Editing a Minibinder Against a WXG100 Protein

The starting design is a 93-residue minibinder that rests two helices against a largely helical protein, a WXG100 family type VII secretion target from Micromonosporaceae.

Target sequence: MPEMTFAEFRVALGELQAAIGTVAAEKTRIDTALAAIGAQFAVIDAAWDGPASDSFMELKTWYDGVSTELSSVLGDMIDRMRTAESNYRAAETENQNNAS

Starting design: SDAKEIAAAVVYASRRFLPSLLRKLVLKFAEKIGPKNVEPMKALGQIILQALKIVGDDLSEDEIEEYREEIDSAKSADEAAEIILRIIEDAED

Co-folded model of the target and the binder:
């Protein structure tokens, strides 16, 4: 394993924390955009009186599924980064305890 | 640092997922409404612009207004869809 100095380790942890914040902000923006589009289906469906109303519900179901999957992928990435942060924190605590 | 590079890659990849979804939505929606129903396609296009503005940090209000006017100029649902697909591609680049 490559060894890090204590100072380098703390910088790496700080950078990981900032990166998590950046990805979380992006997920919030995407979730907001996806929700805005999803709301439009209800408006169109309420106004649509053609013969294809079941077909619009099928399209909405598809959209909701893909939208949820995208949001979940981003959430999973954030969770993975938070796990890495926790491991860095545990290693940092162990190093401080051993250095005394 | 590796953490910064990983975060940048995740943000970059996530920002590509949305345009791909939006393109598919436009095509499926156009299929449902048919070529004569231009107003529903224009309405979807305006909401897609809002979504692109939310996720696209580099889109100015002037660019959004120009795109809005372009969508509003469409004469058919197919024309509106083509305009919206081009806008999505432009915003992705």
């Amino acid at each position: 394993m490559p060894e890090m100095t204590f100072a380098e380790f703390r910088v790496a942890l700080g950078e990981l924390q900032a990166a998590i914040g950046t990805v979380a902000a992006e997920k919030t923006r995407i979730d907001t955009a996806l929700a805005a589009i999803g709301a439009q289906f209800a408006v169109i469906d309420a106004a649509w009186d053609g013969p294809a109303s079941d077909s619009f519900m099928e399209l909405k179901t598809w959209y909701d599924g893909v939208s949820t999957e995208l949001s979940s992928v981003l959430g999973d990435m954030i969770d993975r980064m938070r796990t890495a942060e926790s491991n860095y924190r545990a290693a940092e605590t162990e190093n401080q305890n051993n250095a005394s | 640092s590796d953490a910064k590079e990983i975060a940048a890659a995740v943000v970059y990849a996530s920002r590509r997922f949305l345009p791909s979804l939006l393109r598919k939505l436009v095509l499926k929606f156009a299929e449902k409404i048919g070529p004569k129903n231009v107003e529903p396609m224009k309405a979807l296009g305006q909401i897609i612009l809002q979504a692109l503005k939310i996720v696209g940090d580099d889109l100015s209000e002037d660019e959004i207004e120009e795109y809005r006017e372009e969508i509003d100029s469409a004469k058919s649902a197919d024309e509106a869809a083509e305009i919206i697909l081009r806008i999505i591609e432009d915003a992705e680049d």

The binder's first helix runs from the target's Glu15 and Leu16, past Glu26, to its aromatic patch around Trp62. The second helix covers the target's Ala33, Ile37 and Gln40. All structures and outcomes here are computed, with no experiment to support them. Residues belong to the binder unless assigned to the target.

What happens with K32R and A51I, where Lys32 touches target Ser55 and Ala51 meets target Ile37? The mutant ranks lower, leaving the starting design as the current lead. It cannot be placed reliably on the target, so no contacts explain the result.

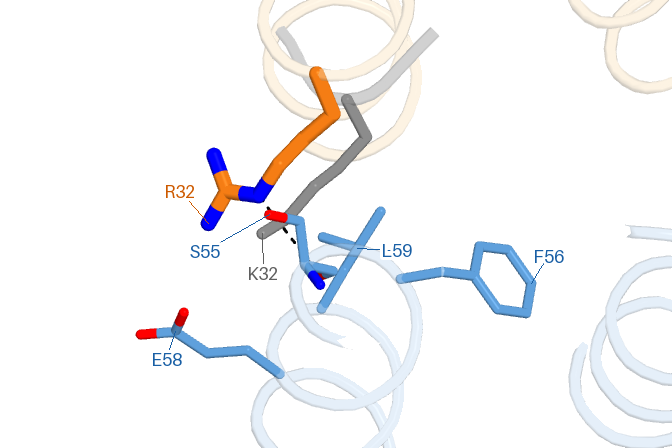
K32R near target Ser55, Glu58 and Leu59, with the old side chain gray, the new one orange and target residues blue. Dashes in these pictures mark polar contacts in a single prediction; a bond that most other predictions lack is treated as absent in the text.

Leu18 only grazes target Ala33 and Leu34, while Lys28 lies against target Leu59 and Trp62. How do L18F and K28R fare? Predicted affinity is far higher, and this becomes the current lead. Phe18 settles against target Ile30, Ala33 and Leu34, and Ser14 gains a hydrogen bond to target Glu26. Since Arg28 keeps the same partners, the ring filling a hydrophobic hollow is the likelier cause, though neither edit is isolated.

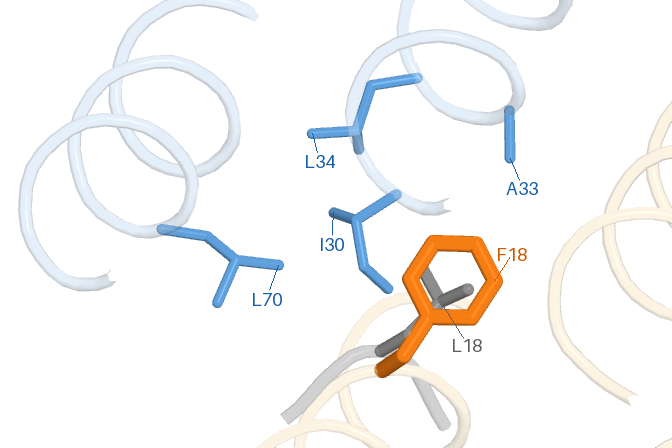
L18F among target Ile30, Ala33, Leu34 and Leu70.

What of K24Q and P40L, given that Lys24 rests on target Trp62 and Pro40, in the second helix, has no lasting contact? This mutant ranks lower. Gln24 keeps its partner and Leu40 reaches target Trp48, so the contacts leave the decline unexplained.

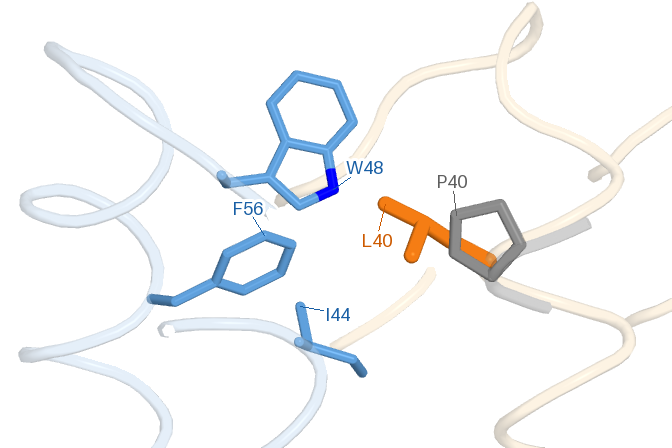
P40L beside target Ile44, Trp48 and Phe56.

Arg28 covers target Leu59 and Trp62, and Ile47 meets target Ala36, Ile37 and Gln40. What follows from R28K and I47V? The pair is predicted to improve binding and is carried forward. Both positions keep their partners; perhaps the smaller valine fits more comfortably against the target's helix.

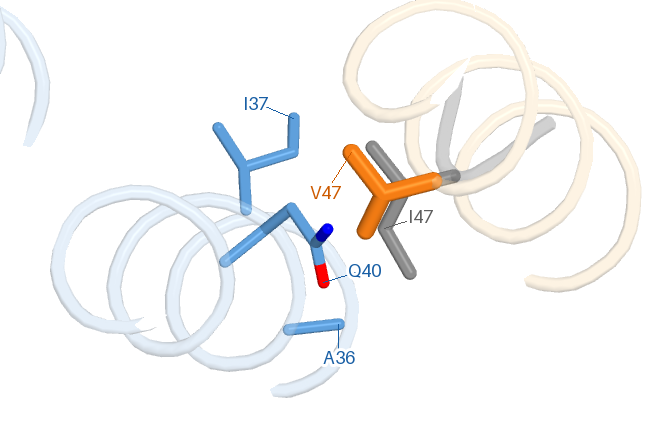
I47V facing target Ala36, Ile37 and Gln40.

How about A7I and F17S, with Ala7 against target Ala19 and Thr22, and Phe17 against target Val66 and Leu70? The mutant ranks far lower. Ile7 loses target Thr22, Ser17 scarcely reaches target Leu70, and the Ser14 hydrogen bond disappears. Crowding at position 7 and lost nonpolar surface at 17 may both contribute.

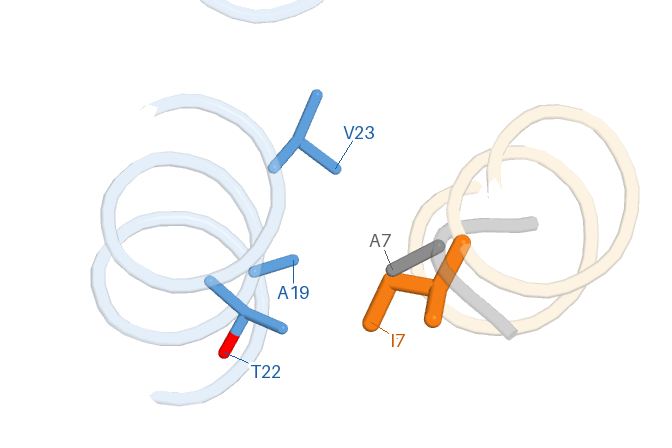
A7I near target Ala19, Thr22 and Val23.

Lys24 leans on target Trp62, and Phe29 on target Ile44, Phe56 and Leu59. Where do K24L and F29M take the design? Predicted affinity is lower, although both replacements retain those neighbors. Flexible methionine may fill the patch less well than a rigid ring, but the leucine could also be responsible.

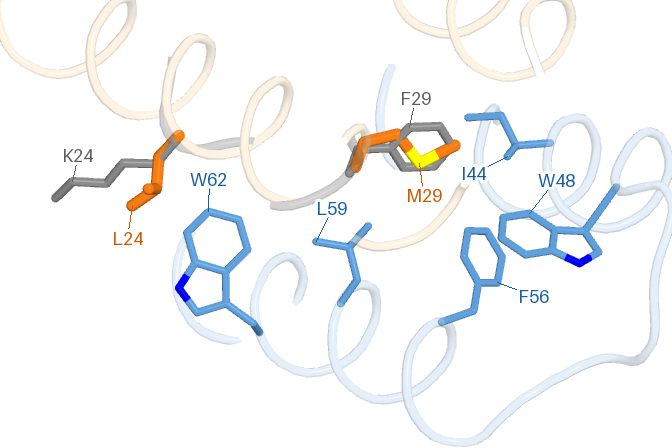
F29M and K24L with target Ile44, Phe56, Leu59 and Trp62.

What comes of K4R, A7Y and V55L, where Lys4 touches target Glu15, Ala7 target Ala19 and Thr22, and Val55 target Ile30? They are predicted to impair binding greatly. Leu55 adds a backbone hydrogen bond to target Arg29, but Arg4 disengages, Tyr7 shifts to target Val23, and Arg15 loses its salt bridge to target Glu26. Bulk at position 7 may again be displacing the first helix.

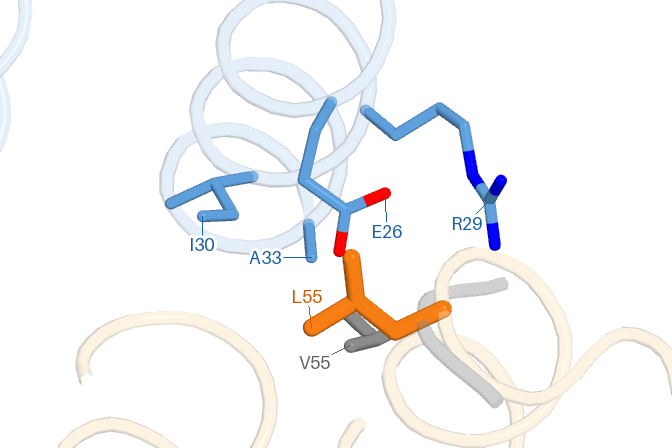
V55L beside target Glu26, Arg29, Ile30 and Ala33.

Lys4 touches target Glu15, whereas Asp72, in the third helix, has no steady partner. What do K4G and D72N do? The ranking holds about level, and the current lead stays. Gly4 merely brushes target Ala19 and Asn72 remains unengaged, suggesting that the lysine contributes little.

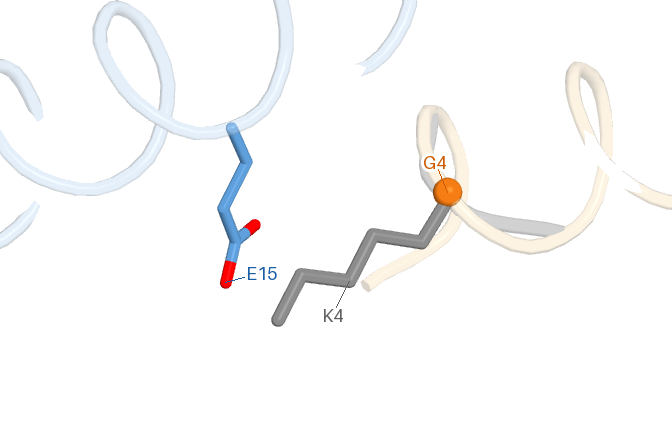
K4G near target Glu15.

Phe18 nestles against target Ile30, Ala33 and Leu34, and Leu21 against target Tyr63 and Val66. How does a mutant with F18V and L21E compare? It ranks far lower, with no dependable model of the complex. Shrinking the ring probably leaves a gap, and glutamate would be costly to bury among nonpolar neighbors; either could suffice.

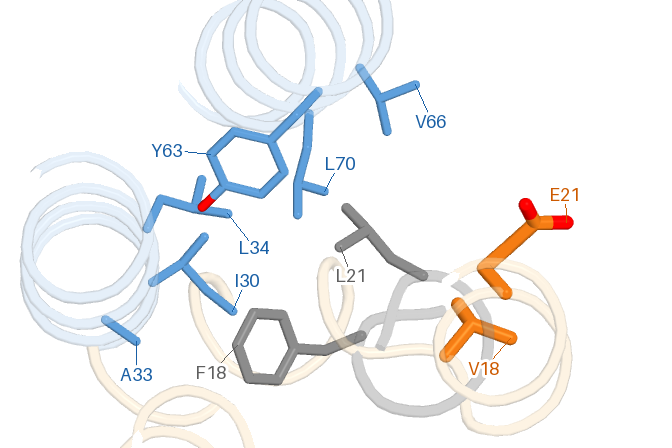
F18V and L21E laid onto the earlier design's pose, near target Ile30, Leu34, Tyr63 and Val66.

Ser1 makes a backbone hydrogen bond with target Glu15, Ile6 skims target Met77, and Ile54 contacts target Arg29, Thr32 and Ala33. What about S1I, I6L and I54K? Predicted affinity is lower. Ile1 loses the bond, Leu6 remains peripheral, and Lys54 keeps only target Thr32. A positive charge may sit poorly near target Arg29, though the edits cannot be separated.

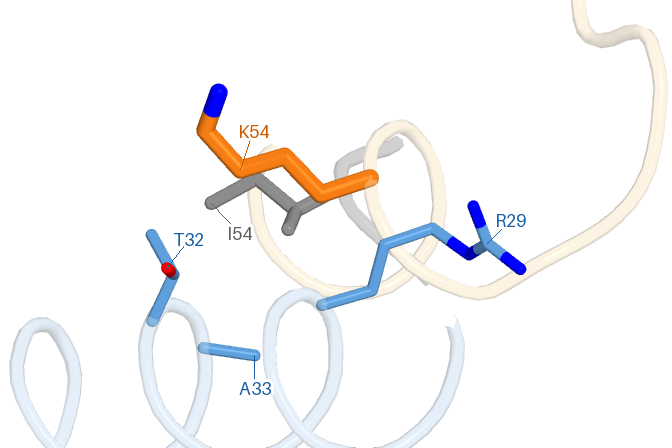
I54K facing target Arg29, Thr32 and Ala33.

Pro19 has no stable contact, Lys28 lies on target Leu59 and Trp62, and Lys32 touches target Ser55 and pairs with target Glu58. What results from P19D, K28R and K32A? The mutant ranks higher and becomes the current lead. Asp19 stays unengaged, Arg28 keeps the same partners, and Ala32 gives up the salt bridge, while Ser14 gains target Leu74. Replacing a proline may let the first helix form more regularly, but that is an inference.

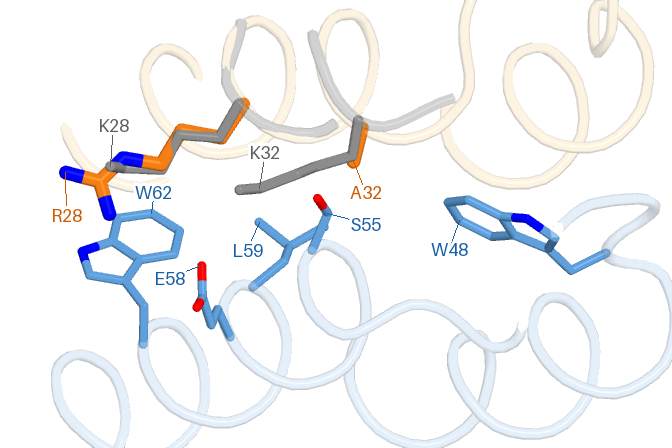
K32A and K28R near target Ser55, Glu58, Leu59 and Trp62.

With Ile6 now free of steady contact and Lys24 on target Trp62, what do I6L and K24Q bring? Predicted affinity is essentially unchanged, and neither is kept. Leu6 reaches target Met81, and Gln24 still lies on the tryptophan, which apparently needs no positive charge there.

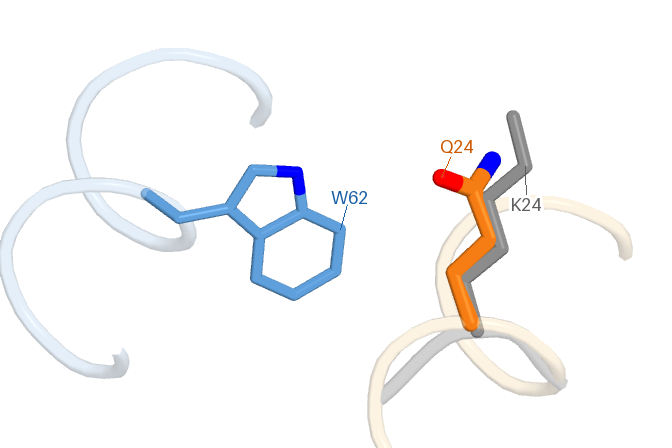
K24Q against target Trp62.

Asn37, in a loop, just reaches target Asp49, and Gln50 grazes target Ala36. How do N37F and Q50R perform? They are predicted to impair binding. Phe37 meets target Trp48 and Arg50 stays marginal, but Val10 loses target Met77 and Arg28 loses target Leu59. Accommodating the ring may disturb the fit elsewhere.

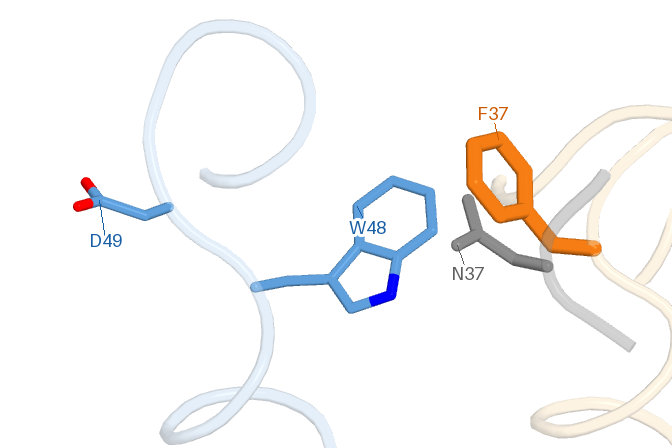
N37F beside target Trp48 and Asp49.

Arg15 forms a salt bridge with target Glu26 close to the like-charged target Arg29, and Ala43 brushes target Gln40. What is the effect of R15Q and A43Y? The mutant ranks about the same and is set aside. Gln15 hydrogen-bonds to target Glu26, while Tyr43 bonds to target Gln40 and covers target Val43 and Ile44. These gains may offset the lost salt bridge.

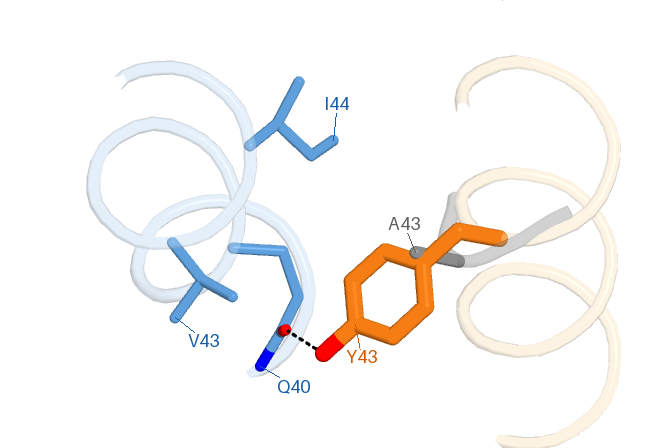
A43Y with target Gln40, Val43 and Ile44.

Where do F17R and K24Q land, with Phe17 on target Glu69 and Leu70, and Lys24 on target Trp62? They roughly tie with the current lead, which stays. Gln24 keeps its contact, and Arg17 forms a salt bridge with target Glu69 while lying along target Leu70. Unlike serine, arginine seems long enough to stand in for the ring.

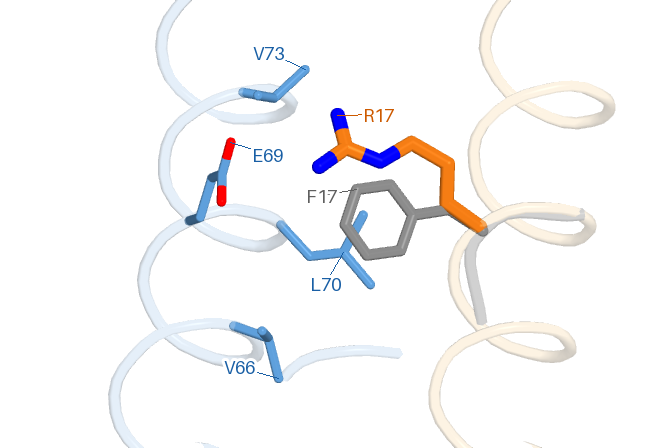
F17R near target Val66, Glu69, Leu70 and Val73.

Arg28 touches target Leu59 and Trp62, and Phe29 target Ile44 and Leu59. What do R28K and F29Y change? Predicted affinity hardly moves, and neither is adopted. Both positions retain their partners, suggesting that either long basic residue and either ring will serve.

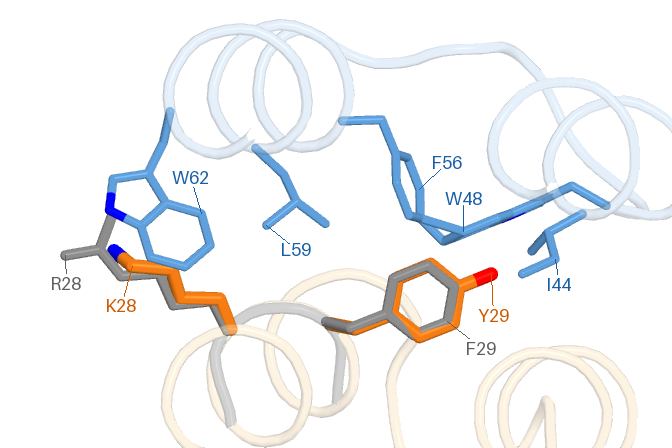
F29Y and R28K among target Ile44, Phe56, Leu59 and Trp62.

What if A43Y, at the alanine grazing target Gln40, comes with D57P, at a loop aspartate lacking steady contact? The ranking is similar, so the current lead remains. Tyr43 again engages target Gln40, Val43 and Ile44, and Pro57 skims target Arg29. Arg15 loses its salt bridge, so gains and losses may cancel.

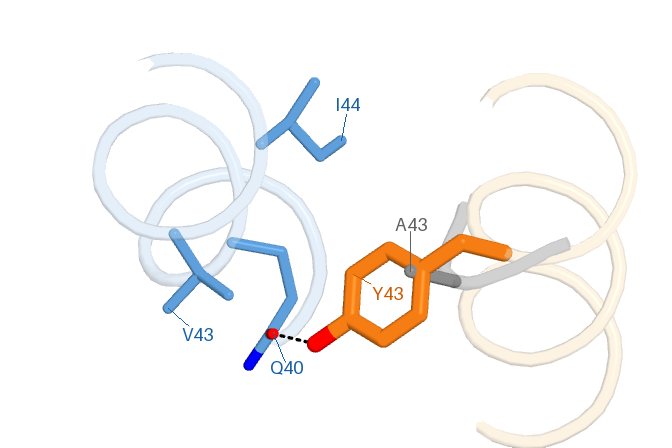
A43Y facing target Gln40, Val43 and Ile44.

The best design overall carries L18F, P19D, K28R, K32A and I47V. It ranks far higher than the start, and its interface is predicted with confidence.

Final design: SDAKEIAAAVVYASRRFFDSLLRKLVLRFAEAIGPKNVEPMKALGQVILQALKIVGDDLSEDEIEEYREEIDSAKSADEAAEIILRIIEDAED

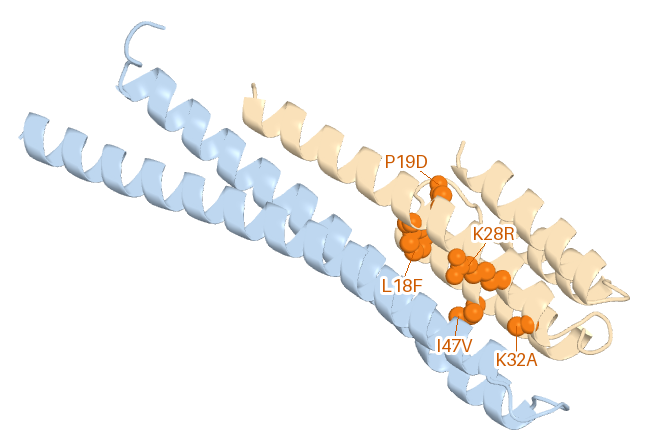
The final complex, with the target pale blue, the binder pale orange and side chains that differ from the start as orange spheres.

What, then, does this target want? The predictions favor a long first helix with a nonpolar face: Phe18 against target Ala33, Leu34 and Leu70, Leu21 and Leu25 around target Tyr63, and an aromatic residue at 29 against target Ile44 and Leu59. Position 17 accepts phenylalanine or arginine, while long side chains with polar tips at 24 and 28 suit target Trp62. Ser14 and Arg15 supply polar partners for target Glu26. On the second helix, the favored residues are compact Val47 and Ala51 against target Ile37, with hydrophobic Ile54 and Val55 beyond them.

The predictions argue against bulk at position 7, small side chains at 17 or 18, and charge at 21 or 54, although each warning comes from combined edits. Extra contacts at the rim, such as those from positions 37 and 40 to target Trp48, bring no predicted gain in the mutants that make them.